Designing an antibody against a Paracoccus TfoX N-terminal domain-containing protein

The surface covered by this antibody spanned several strands and their neighboring loops, with methionines and aromatic rings lying among lysines and arginines. It belonged to our target, a TfoX N-terminal domain-containing protein from Paracoccus. All the structures were computed, so every effect on binding is a prediction rather than a measurement.

The target sequence was: MVRDPGLEQAIRDDLGDVPALSEKPMFGGLCFLSHGNMICAARQGGAMYRVGKPRYHDALALPGAAPMIHGGREKPGYVWLPDPQLSDDATRARLTGWALECVAALPPKE

The starting antibody Fv was: VH: QVQLVQSGAEVKKPGSSVKVSCKASGGSSKNSEMHWVRQAPGQGLEWMGEIVSDVDFIDYNQRFKGRVTITADESTSTAYMELSSLRSEDTAVYYCAREIYTEDNISETIWGQGTLVTVSS VL: DIVMTQTPLSLSVTPGQPASISCRSSQSLLHPISVYLAHWYLQKPGQSPQLLIYENSYRTSGVPDRFSGSGSGTDFTLKISRVEAEDVGVYYCMQRTFFHRTFGQGTKLEIK

A model of the two together, with the target as the first chain:
């Protein structure tokens, strides 16, 4: 298990007022969802944020931000940020805001 | 407890497509990932892709170069894998596998029985 | 792409003796966005694979404690402290990240 309880708590604090917030163990870490739509996932070493394609390049411009690489190709709309940069409350707030914009455009899941 | 039941064996010609189904029954497995894995005769396991329906996430092994399509029907608890432009080397047993994480973050994997797809001219 | 290389490819063991299987990832450096984790599967003759070890070292429910996993970075090991007849089959390591899965080529375990 590669959970990071300190990071998870910081993300919970970021998401305090998000409607229909839930948590699920997924992707080898802890996934945070609003109305069943994934916002982000945290594990030891950092977090992945689902910012969506419109905010993808804005998120990649953050210091330390990296694309999620799979099979030699990036996954557009998903950004990884390592722990050192995630300790910055302002950076987490930006990523959270962009991820919530993405999720708000999705139909709710049951 | 969750069981995965796959569709029956198929014989296909080169250039055609095959769509294998995988129906989940029993238990509520809320934190799970559905994977497709194939095994050619006498060979090892090869990961094809995944779908995580809970979050509308789908990803593929790039070795298949867009020939694989994975979908799910939430209302029937059934996942599908379609492989197009079939070649003789696609002859294999195709498995679905569900990775489950419990609330205690314990990992389990449940496999379907496998579906033999034979591609021959 | 990641290649998982298992050693040995075949292993013949007298019952009661230990066995060790190695799995090595072609990537030697953890990328900041990836933590490489290994799962170990056993495929008994005529059966679907079954998970033995997840996330390098954790045993799945029902797996005997004679099975143990270890490793980090690029090198992972499955050990069986005392091989029994029901342990025959093909052992696969699988490397896991957020989205990526790659199986090793398998290690066939036989009884002498």
């Amino acid at each position: 298990m590669v959970r990071d309880p300190g990071l998870e708590q910081a993300i919970r604090d970021d998401l305090g007022d998000v409607p229909a917030l839930s948590e699920k163990p997924m992707f080898g870490g802890l996934c945070f969802l609003s109305h069943g739509n994934m916002i982000c996932a945290a594990r030891q070493g950092g977090a992945m944020y689902r910012v969506g394609k419109p905010r993808y390049h804005d998120a990649l411009a953050l210091p330390g931000a990296a694309p999620m690489i799979h099979g030699g190709r990036e996954k557009p709309g998903y950004v990884w940020l390592p722990d050192p940069q995630l300790s910055d409350d302002a950076t987490r707030a930006r990523l959270t805001g962009w991820a919530l914009e993405c999720v708000a455009a999705l139909p709710p899941k049951e | 407890q969750v069981q995965l039941v796959q569709s029956g064996a198929e014989v296909k010609k080169p250039g055609s497509s095959v769509k294998v189904s995988c129906k989940a029954s029993g238990g509520s497995s809320k934190n799970s990932e559905m994977h497709w894995v194939r095994q050619a005769p006498g060979q090892g396991l090869e990961w094809m892709g995944e779908i995580v329906s809970d979050v509308d996430f789908i990803d593929y092994n790039q070795r298949f170069k867009g020939r694989v399509t994975i979908t799910a029907d939430e209302s029937t608890s059934t996942a599908y894998m379609e492989l197009s432009s079939l070649r003789s080397e696609d002859t294999a047993v195709y498995y679905c596998a569900r990775e489950i994480y419990t609330e205690d973050n314990i990992s389990e994997t449940i496999w379907g029985q496998g579906t033999l797809v034979t591609v021959s001219s | 792409d990641i290649v998982m290389t298992q050693t040995p490819l075949s292993l013949s063991v007298t019952p009661g003796q230990p066995a060790s299987i190695s799995c090595r990832s072609s990537q030697s450096l953890l990328h900041p966005i990836s933590v490489y984790l290994a799962h170990w599967y056993l495929q008994k003759p005529g059966q679907s694979p079954q998970l033995l070890i997840y996330e390098n070292s954790y045993r799945t429910s029902g797996v005997p404690d004679r099975f143990s996993g270890s490793g980090s970075g690029t090198d992972f090991t499955l050990k069986i402290s005392r091989v029994e007849a029901e342990d025959v089959g093909v052992y696969y390591c699988m490397q896991r990240t957020f989205f990526h899965r790659t199986f090793g080529q398998g290690t066939k375990l036989e009884i002498k």

H: and L: mark the antibody's heavy and light chains, each numbered sequentially, and residues without a prefix are the target's.

In the starting model, CDR-L3 laid L:F98 and L:F99 against F27, M48 and M68, while L:I33 in CDR-L1 met M68, I69 and W80. CDR-H2 covered M26, F27 and M38, and formed salt bridges from H:D54 to K24 and from H:D56 to K109. Each round applied mutations to the best design so far, the incumbent, and was judged against it.

Round one tried H:D56I + H:Y101T + L:T97H, and predicted affinity was lower. Isoleucine removed the charge that had paired with K109, threonine replaced a CDR-H3 ring resting on P25, and histidine added bulk near R43. The variant could not be placed reliably on the target, so its new contacts were unknown.

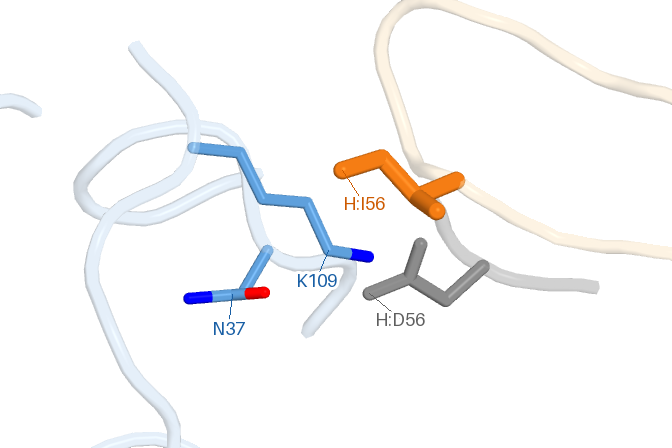
H:D56I is shown near N37 and K109, with the old side chain gray, the new one orange and target residues blue, as in all the close-ups. Here and below, any dashes link polar atoms that lie close in one sampled model; a bond that most other predictions lack is treated as absent in the text.

In round two, H:D56Y + L:I33M was predicted to diminish binding. The acid facing K109 was again removed, and a flexible methionine replaced the branched side chain against M68, I69 and W80. Either could have mattered, but no dependable model of the complex emerged.

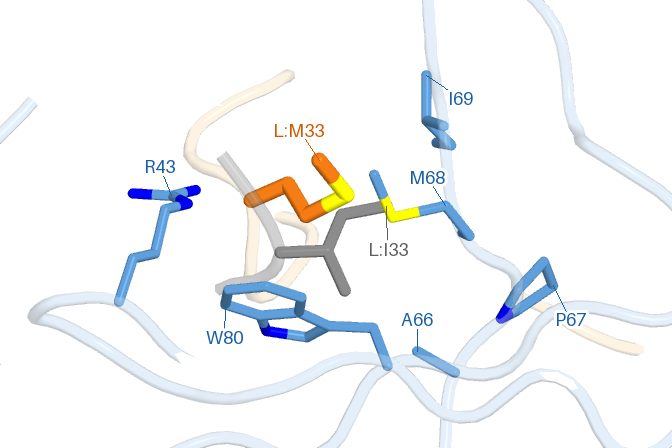
L:I33M is shown among target residues including M68, I69 and W80.

Round three brought H:V55F + L:F99Y, with lower predicted affinity. H:V55 had rested on M38, where a ring may have been too large. Tyrosine added a hydroxyl to the ring beside F27, M48 and M68, and burying a hydroxyl without a partner is costly. With the binding geometry uncertain, both explanations remained guesses.

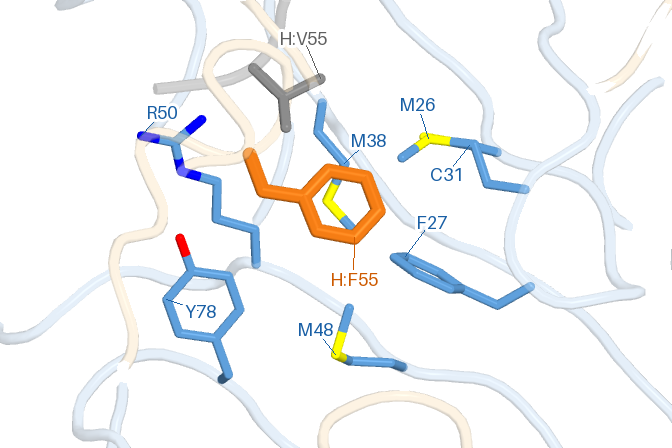
H:V55F is shown with surroundings that include M26, F27, M38 and Y78.

For L:I33L + L:F98A, in round four, predicted affinity fell. L:F98 had reached F27, R43, M48, M68 and W80, a spread that alanine's methyl could hardly cover. That made the missing ring a natural suspect, although leucine also changed the shape presented to W80 and the variant found no convincing placement.

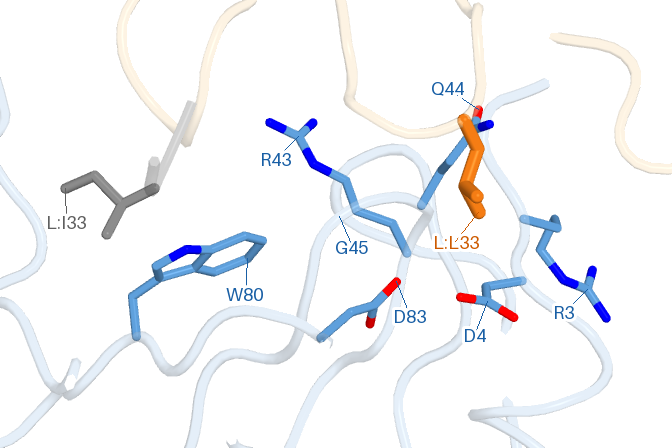
L:I33L is shown near R43, Q44 and W80, with the variant laid onto the incumbent's pose.

Round five combined H:V55H + H:D59K + L:P32E and was predicted to diminish binding. A polar ring replaced the valine on M38, lysine reversed the charge of the aspartate bonded to H70, and glutamate replaced a proline whose backbone had bonded to W80. The model was too uncertain to show what became of those contacts.

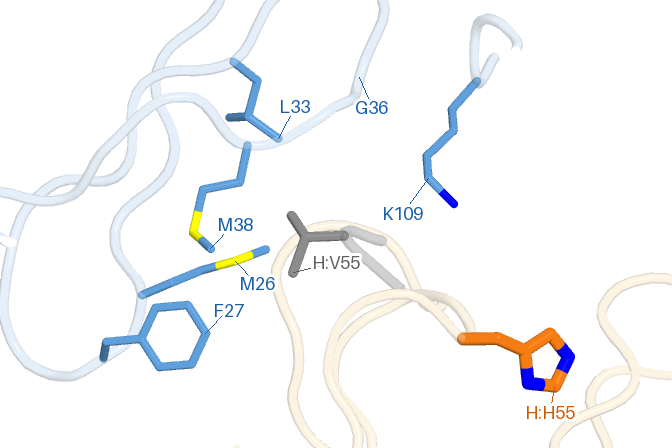
H:V55H is shown near M26, F27 and M38, with the variant superimposed on the incumbent's pose.

Round six tested H:N31K + H:V52W + H:D59E, and predicted affinity came out lower. Lysine put a positive charge at a position beside K24, tryptophan greatly enlarged the residue on M26 and F27, and glutamate lengthened the partner of H70. Repulsion or crowding was plausible, though no trustworthy structure confirmed either.

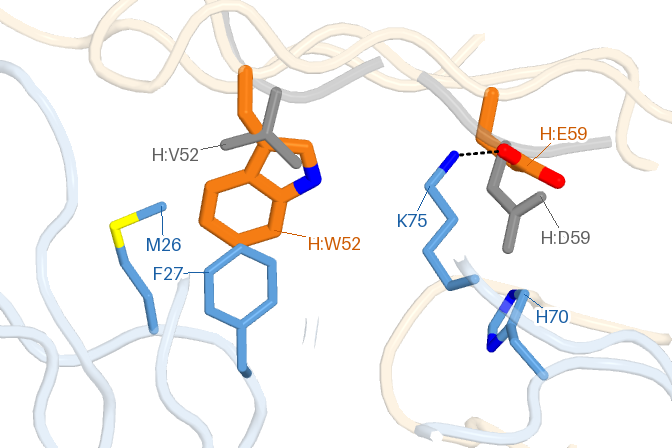
H:V52W and H:D59E are shown with M26, F27, H70 and K75.

With H:K30I + H:D54K + H:D59W, round seven lowered predicted affinity. H:K30 had only grazed K24, but H:D54 had formed a salt bridge with it, and lysine there might have been repelled. Tryptophan also replaced the acid bonded to H70. Where the new side chains settled was unresolved.

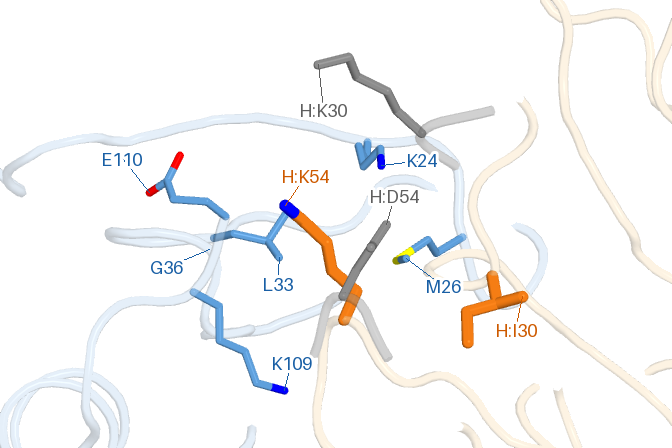
H:D54K and H:K30I are shown with target residues including K24, M26 and K109.

Round eight paired H:D56Y + L:F98L, which was predicted to diminish binding. It gave up both the charge facing K109 and the ring among F27, M48, M68 and W80. No reliable complex was obtained, and the starting design remained the incumbent.

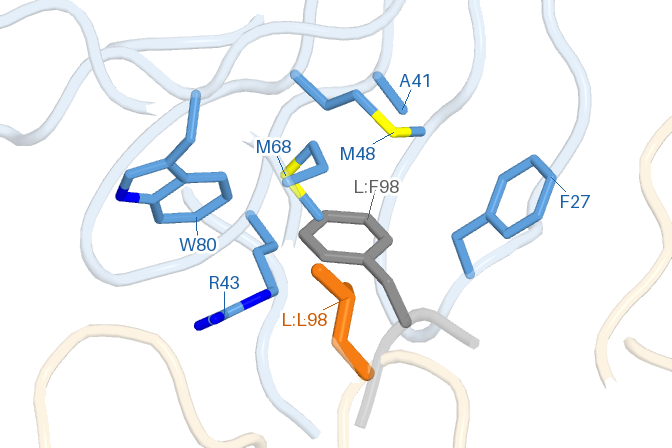
L:F98L is shown amid F27, A41, R43, M48, M68 and W80.

Round nine tried H:D54A + H:F57I + L:H100F, and predicted affinity was much higher. H:A54 gave up the salt bridge to K24 but stayed against M26, and its backbone now hydrogen-bonded to R50 and to the backbone of M38. H:I57 rested on Y78, whereas phenylalanine had met F27 and K75. In CDR-L3, L:F100 kept the contact with H70 and extended it to G71.

Nearby, H:V55 gained packing and a backbone hydrogen bond with Y78, and the backbone of H:K30 bonded to K24. H:E33 lost its bond to F27, and H:D56 its packing on K109. The smaller side chains may have let CDR-H2 settle against the target's strands, though no mutation could be credited alone. All three were carried forward in the new incumbent.

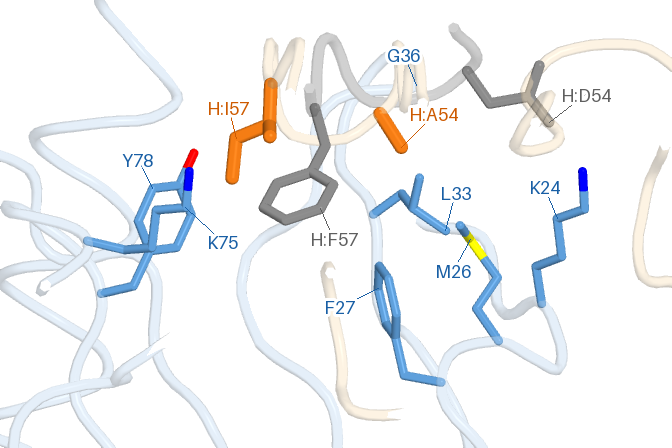
H:D54A and H:F57I are shown with target residues including K24, M26, F27, K75 and Y78.

In round ten, H:S32Y + H:S53D + L:Y54L was predicted to diminish binding sharply. H:S32 in CDR-H1 had hydrogen-bonded to K24, whereas tyrosine made no lasting contact. H:D53 only brushed K109, as serine had, and the framework leucine lost a faint contact with M1. L:H31 also let go of P67, suggesting that the disturbance spread across the interface.

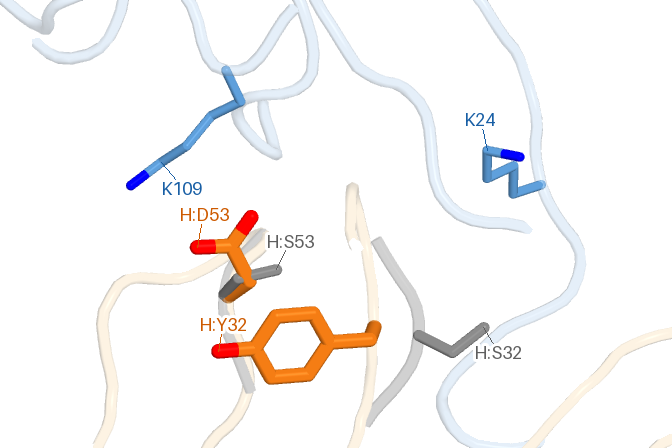
H:S53D and H:S32Y are shown with K24 and K109.

Round eleven introduced L:Y54H + L:F98L, and predicted affinity dropped. Leucine still reached F27, M48 and M68, but no longer R43 or W80. A flat ring can lie against arginine and tryptophan, so hydrophobicity alone may not have sufficed. However, histidine also lost the slight contact with M1, and the bonds from H:K30 to K24 and L:H31 to P67 disappeared.

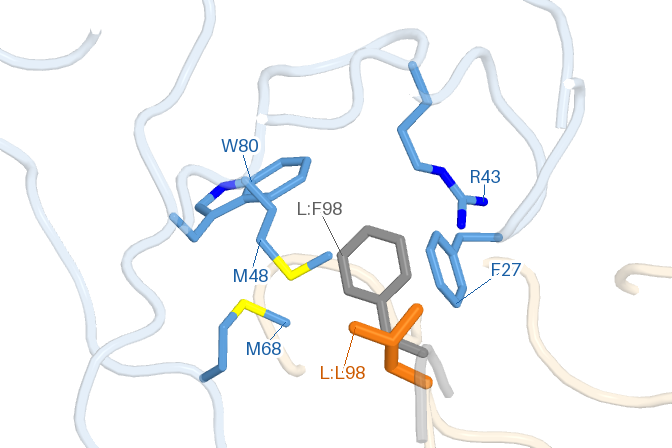
L:F98L is shown beside F27, R43, M48, M68 and W80.

For round twelve, H:I57M + H:Y101M + L:T97S gave much lower predicted affinity. H:M57 lay on K75 instead of Y78. H:Y101 had touched M1 and P25 and hydrogen-bonded to the backbone of G28, but methionine kept only P25. Serine gained a hydrogen bond to H70, apparently too little to compensate, while L:F100 slipped off G71.

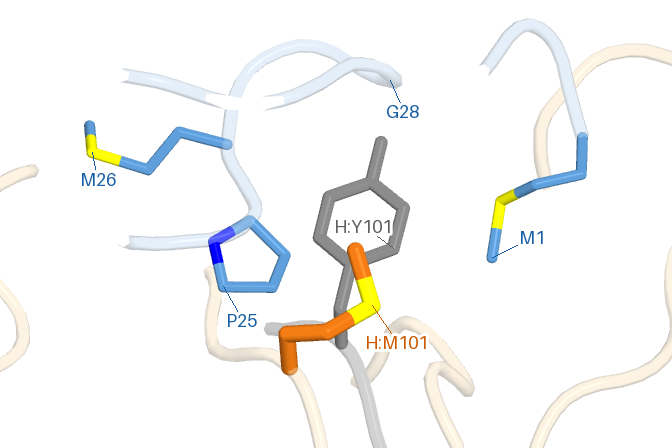
H:Y101M is shown with M1, P25, M26 and G28.

Round thirteen, H:A54H + L:H31W + L:F100T, was predicted to diminish binding greatly. H:H54 kept alanine's backbone bonds and added contacts with L33 and G36. In CDR-L1, however, L:H31 had nestled against A66 through I69 and W80, bonding to the backbone of P67, and tryptophan held none of this. Threonine bonded to H70 but left G71. The light-chain losses probably outweighed the added contacts.

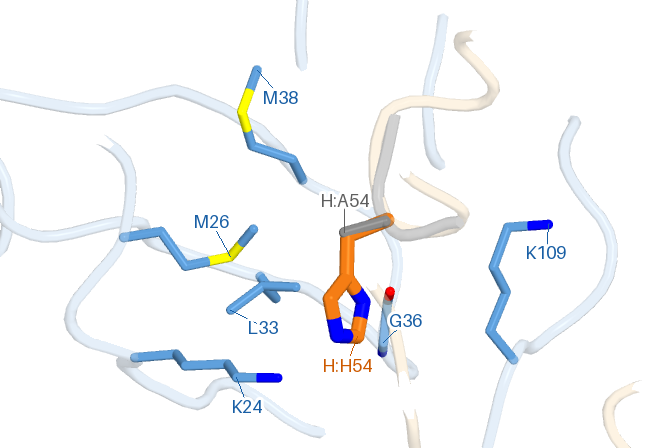
H:A54H is shown among K24, M26, L33, G36, M38 and K109.

Round fourteen made H:K30Y + L:F99L, and predicted affinity was lower. Tyrosine exchanged the backbone bond to K24 for packing on E110. Leucine stayed against F27 and H70 but traded M48 for M68 and lost its backbone bond to H70. Either exchange could have been responsible.

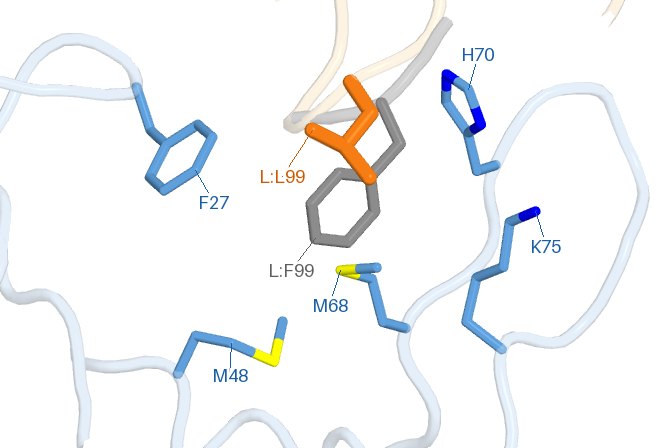
L:F99L is shown with F27, M48, M68, H70 and K75.

In round fifteen, H:S53P + H:D104E was predicted to boost binding. Proline merely brushed K109, as serine had, and neither acid in CDR-H3 held a steady contact, so direct interactions did not explain the result. Proline restricts the backbone and may have steadied CDR-H2. Elsewhere, H:N31 gained packing on K109 and L:T97 on H70, while H:K30 lost its bond to K24 and L:H31 its packing on P67. Both mutations joined the incumbent.

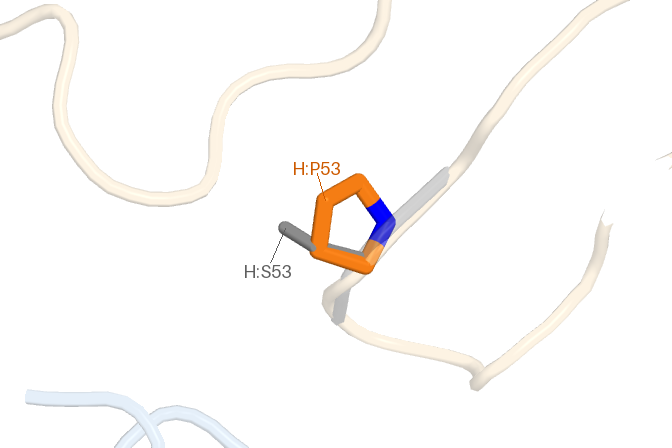
H:S53P is shown with no target residue near enough to be drawn.

Round sixteen tested L:I33L + L:V35P + L:N56V, and predicted affinity declined. Leucine kept W80 but exchanged P67 and M68 for A66, perhaps because its branching fitted that loop less well. Proline preserved the backbone bond to R43, and L:V56, like asparagine, made no stable contact. H:D59 gained a bond to H70, but L:E55 lost one to V2, and the packing gained in the previous round vanished.

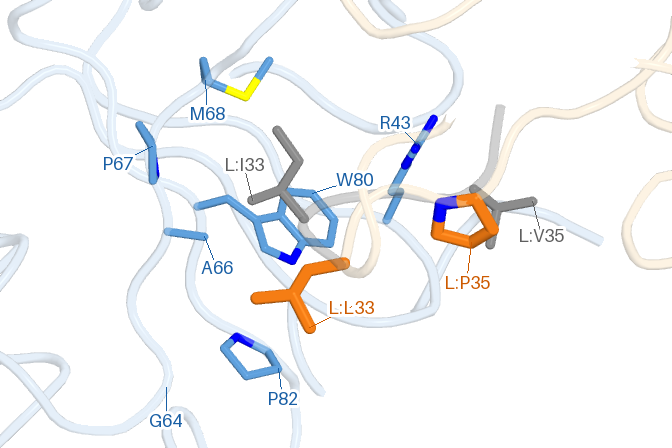
L:I33L and L:V35P are shown with target residues including R43, A66, P67, M68 and W80.

With H:A54S + L:P32R + L:I33L, round seventeen gave far lower predicted affinity. Serine, though small, lost the backbone bonds to M38 and R50 and only skimmed M26, and neighboring H:V55 no longer packed against Y78. Arginine made only glancing contacts, much like proline, and leucine kept just W80. Both CDR-H2 and CDR-L1 seemed to have loosened.

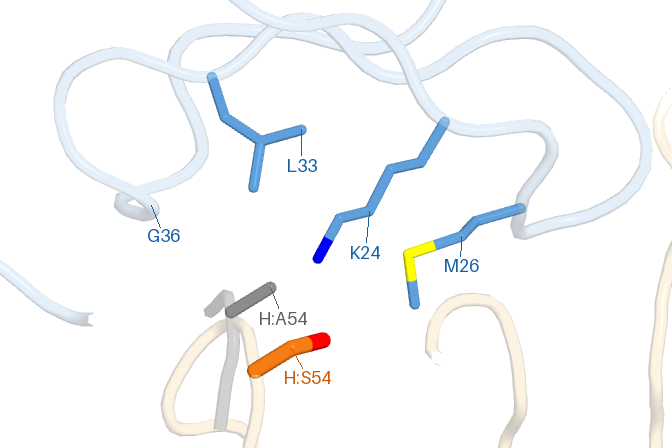
H:A54S is shown with K24, M26, L33 and G36.

The best design overall came from round fifteen and carried H:S53P + H:D54A + H:F57I + H:D104E + L:H100F. Its predicted affinity was much higher than that of the starting design, and its interface was modelled with moderate confidence.

Its sequence was: VH: QVQLVQSGAEVKKPGSSVKVSCKASGGSSKNSEMHWVRQAPGQGLEWMGEIVPAVDIIDYNQRFKGRVTITADESTSTAYMELSSLRSEDTAVYYCAREIYTEENISETIWGQGTLVTVSS VL: DIVMTQTPLSLSVTPGQPASISCRSSQSLLHPISVYLAHWYLQKPGQSPQLLIYENSYRTSGVPDRFSGSGSGTDFTLKISRVEAEDVGVYYCMQRTFFFRTFGQGTKLEIK

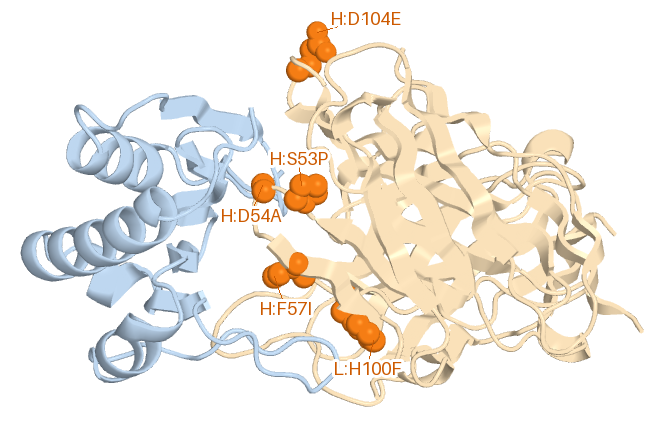
The whole final complex is shown with the target pale blue, the binder pale orange and the side chains that differ from the start as orange spheres.

So what did this target want from a binder? In the light chain, the predictions favored phenylalanines at L:98 and L:99 over the patch around F27 and M48, with another at L:100 against H70 and G71. They favored keeping histidine at L:31 and isoleucine at L:33, beside the P67 loop and W80.

In the heavy chain, they favored a compact, largely nonpolar CDR-H2, with alanine at H:54 bonding through its backbone to M38 and R50, valine at H:55 and isoleucine at H:57 on Y78, and proline at H:53 as a possible brace. Aspartates at H:56 and H:59 matched the positive charges of R50, K109 and K75, and tyrosine at H:101 supplied both packing and a bond to G28.

The predictions went against designs that swapped the CDR-L3 rings for smaller side chains, put bulky rings at L:31, H:32, H:52 or H:55, placed polar residues at H:54, or removed the acids at H:56 and H:59. Because mutations always came in groups, each of these preferences remained an inference.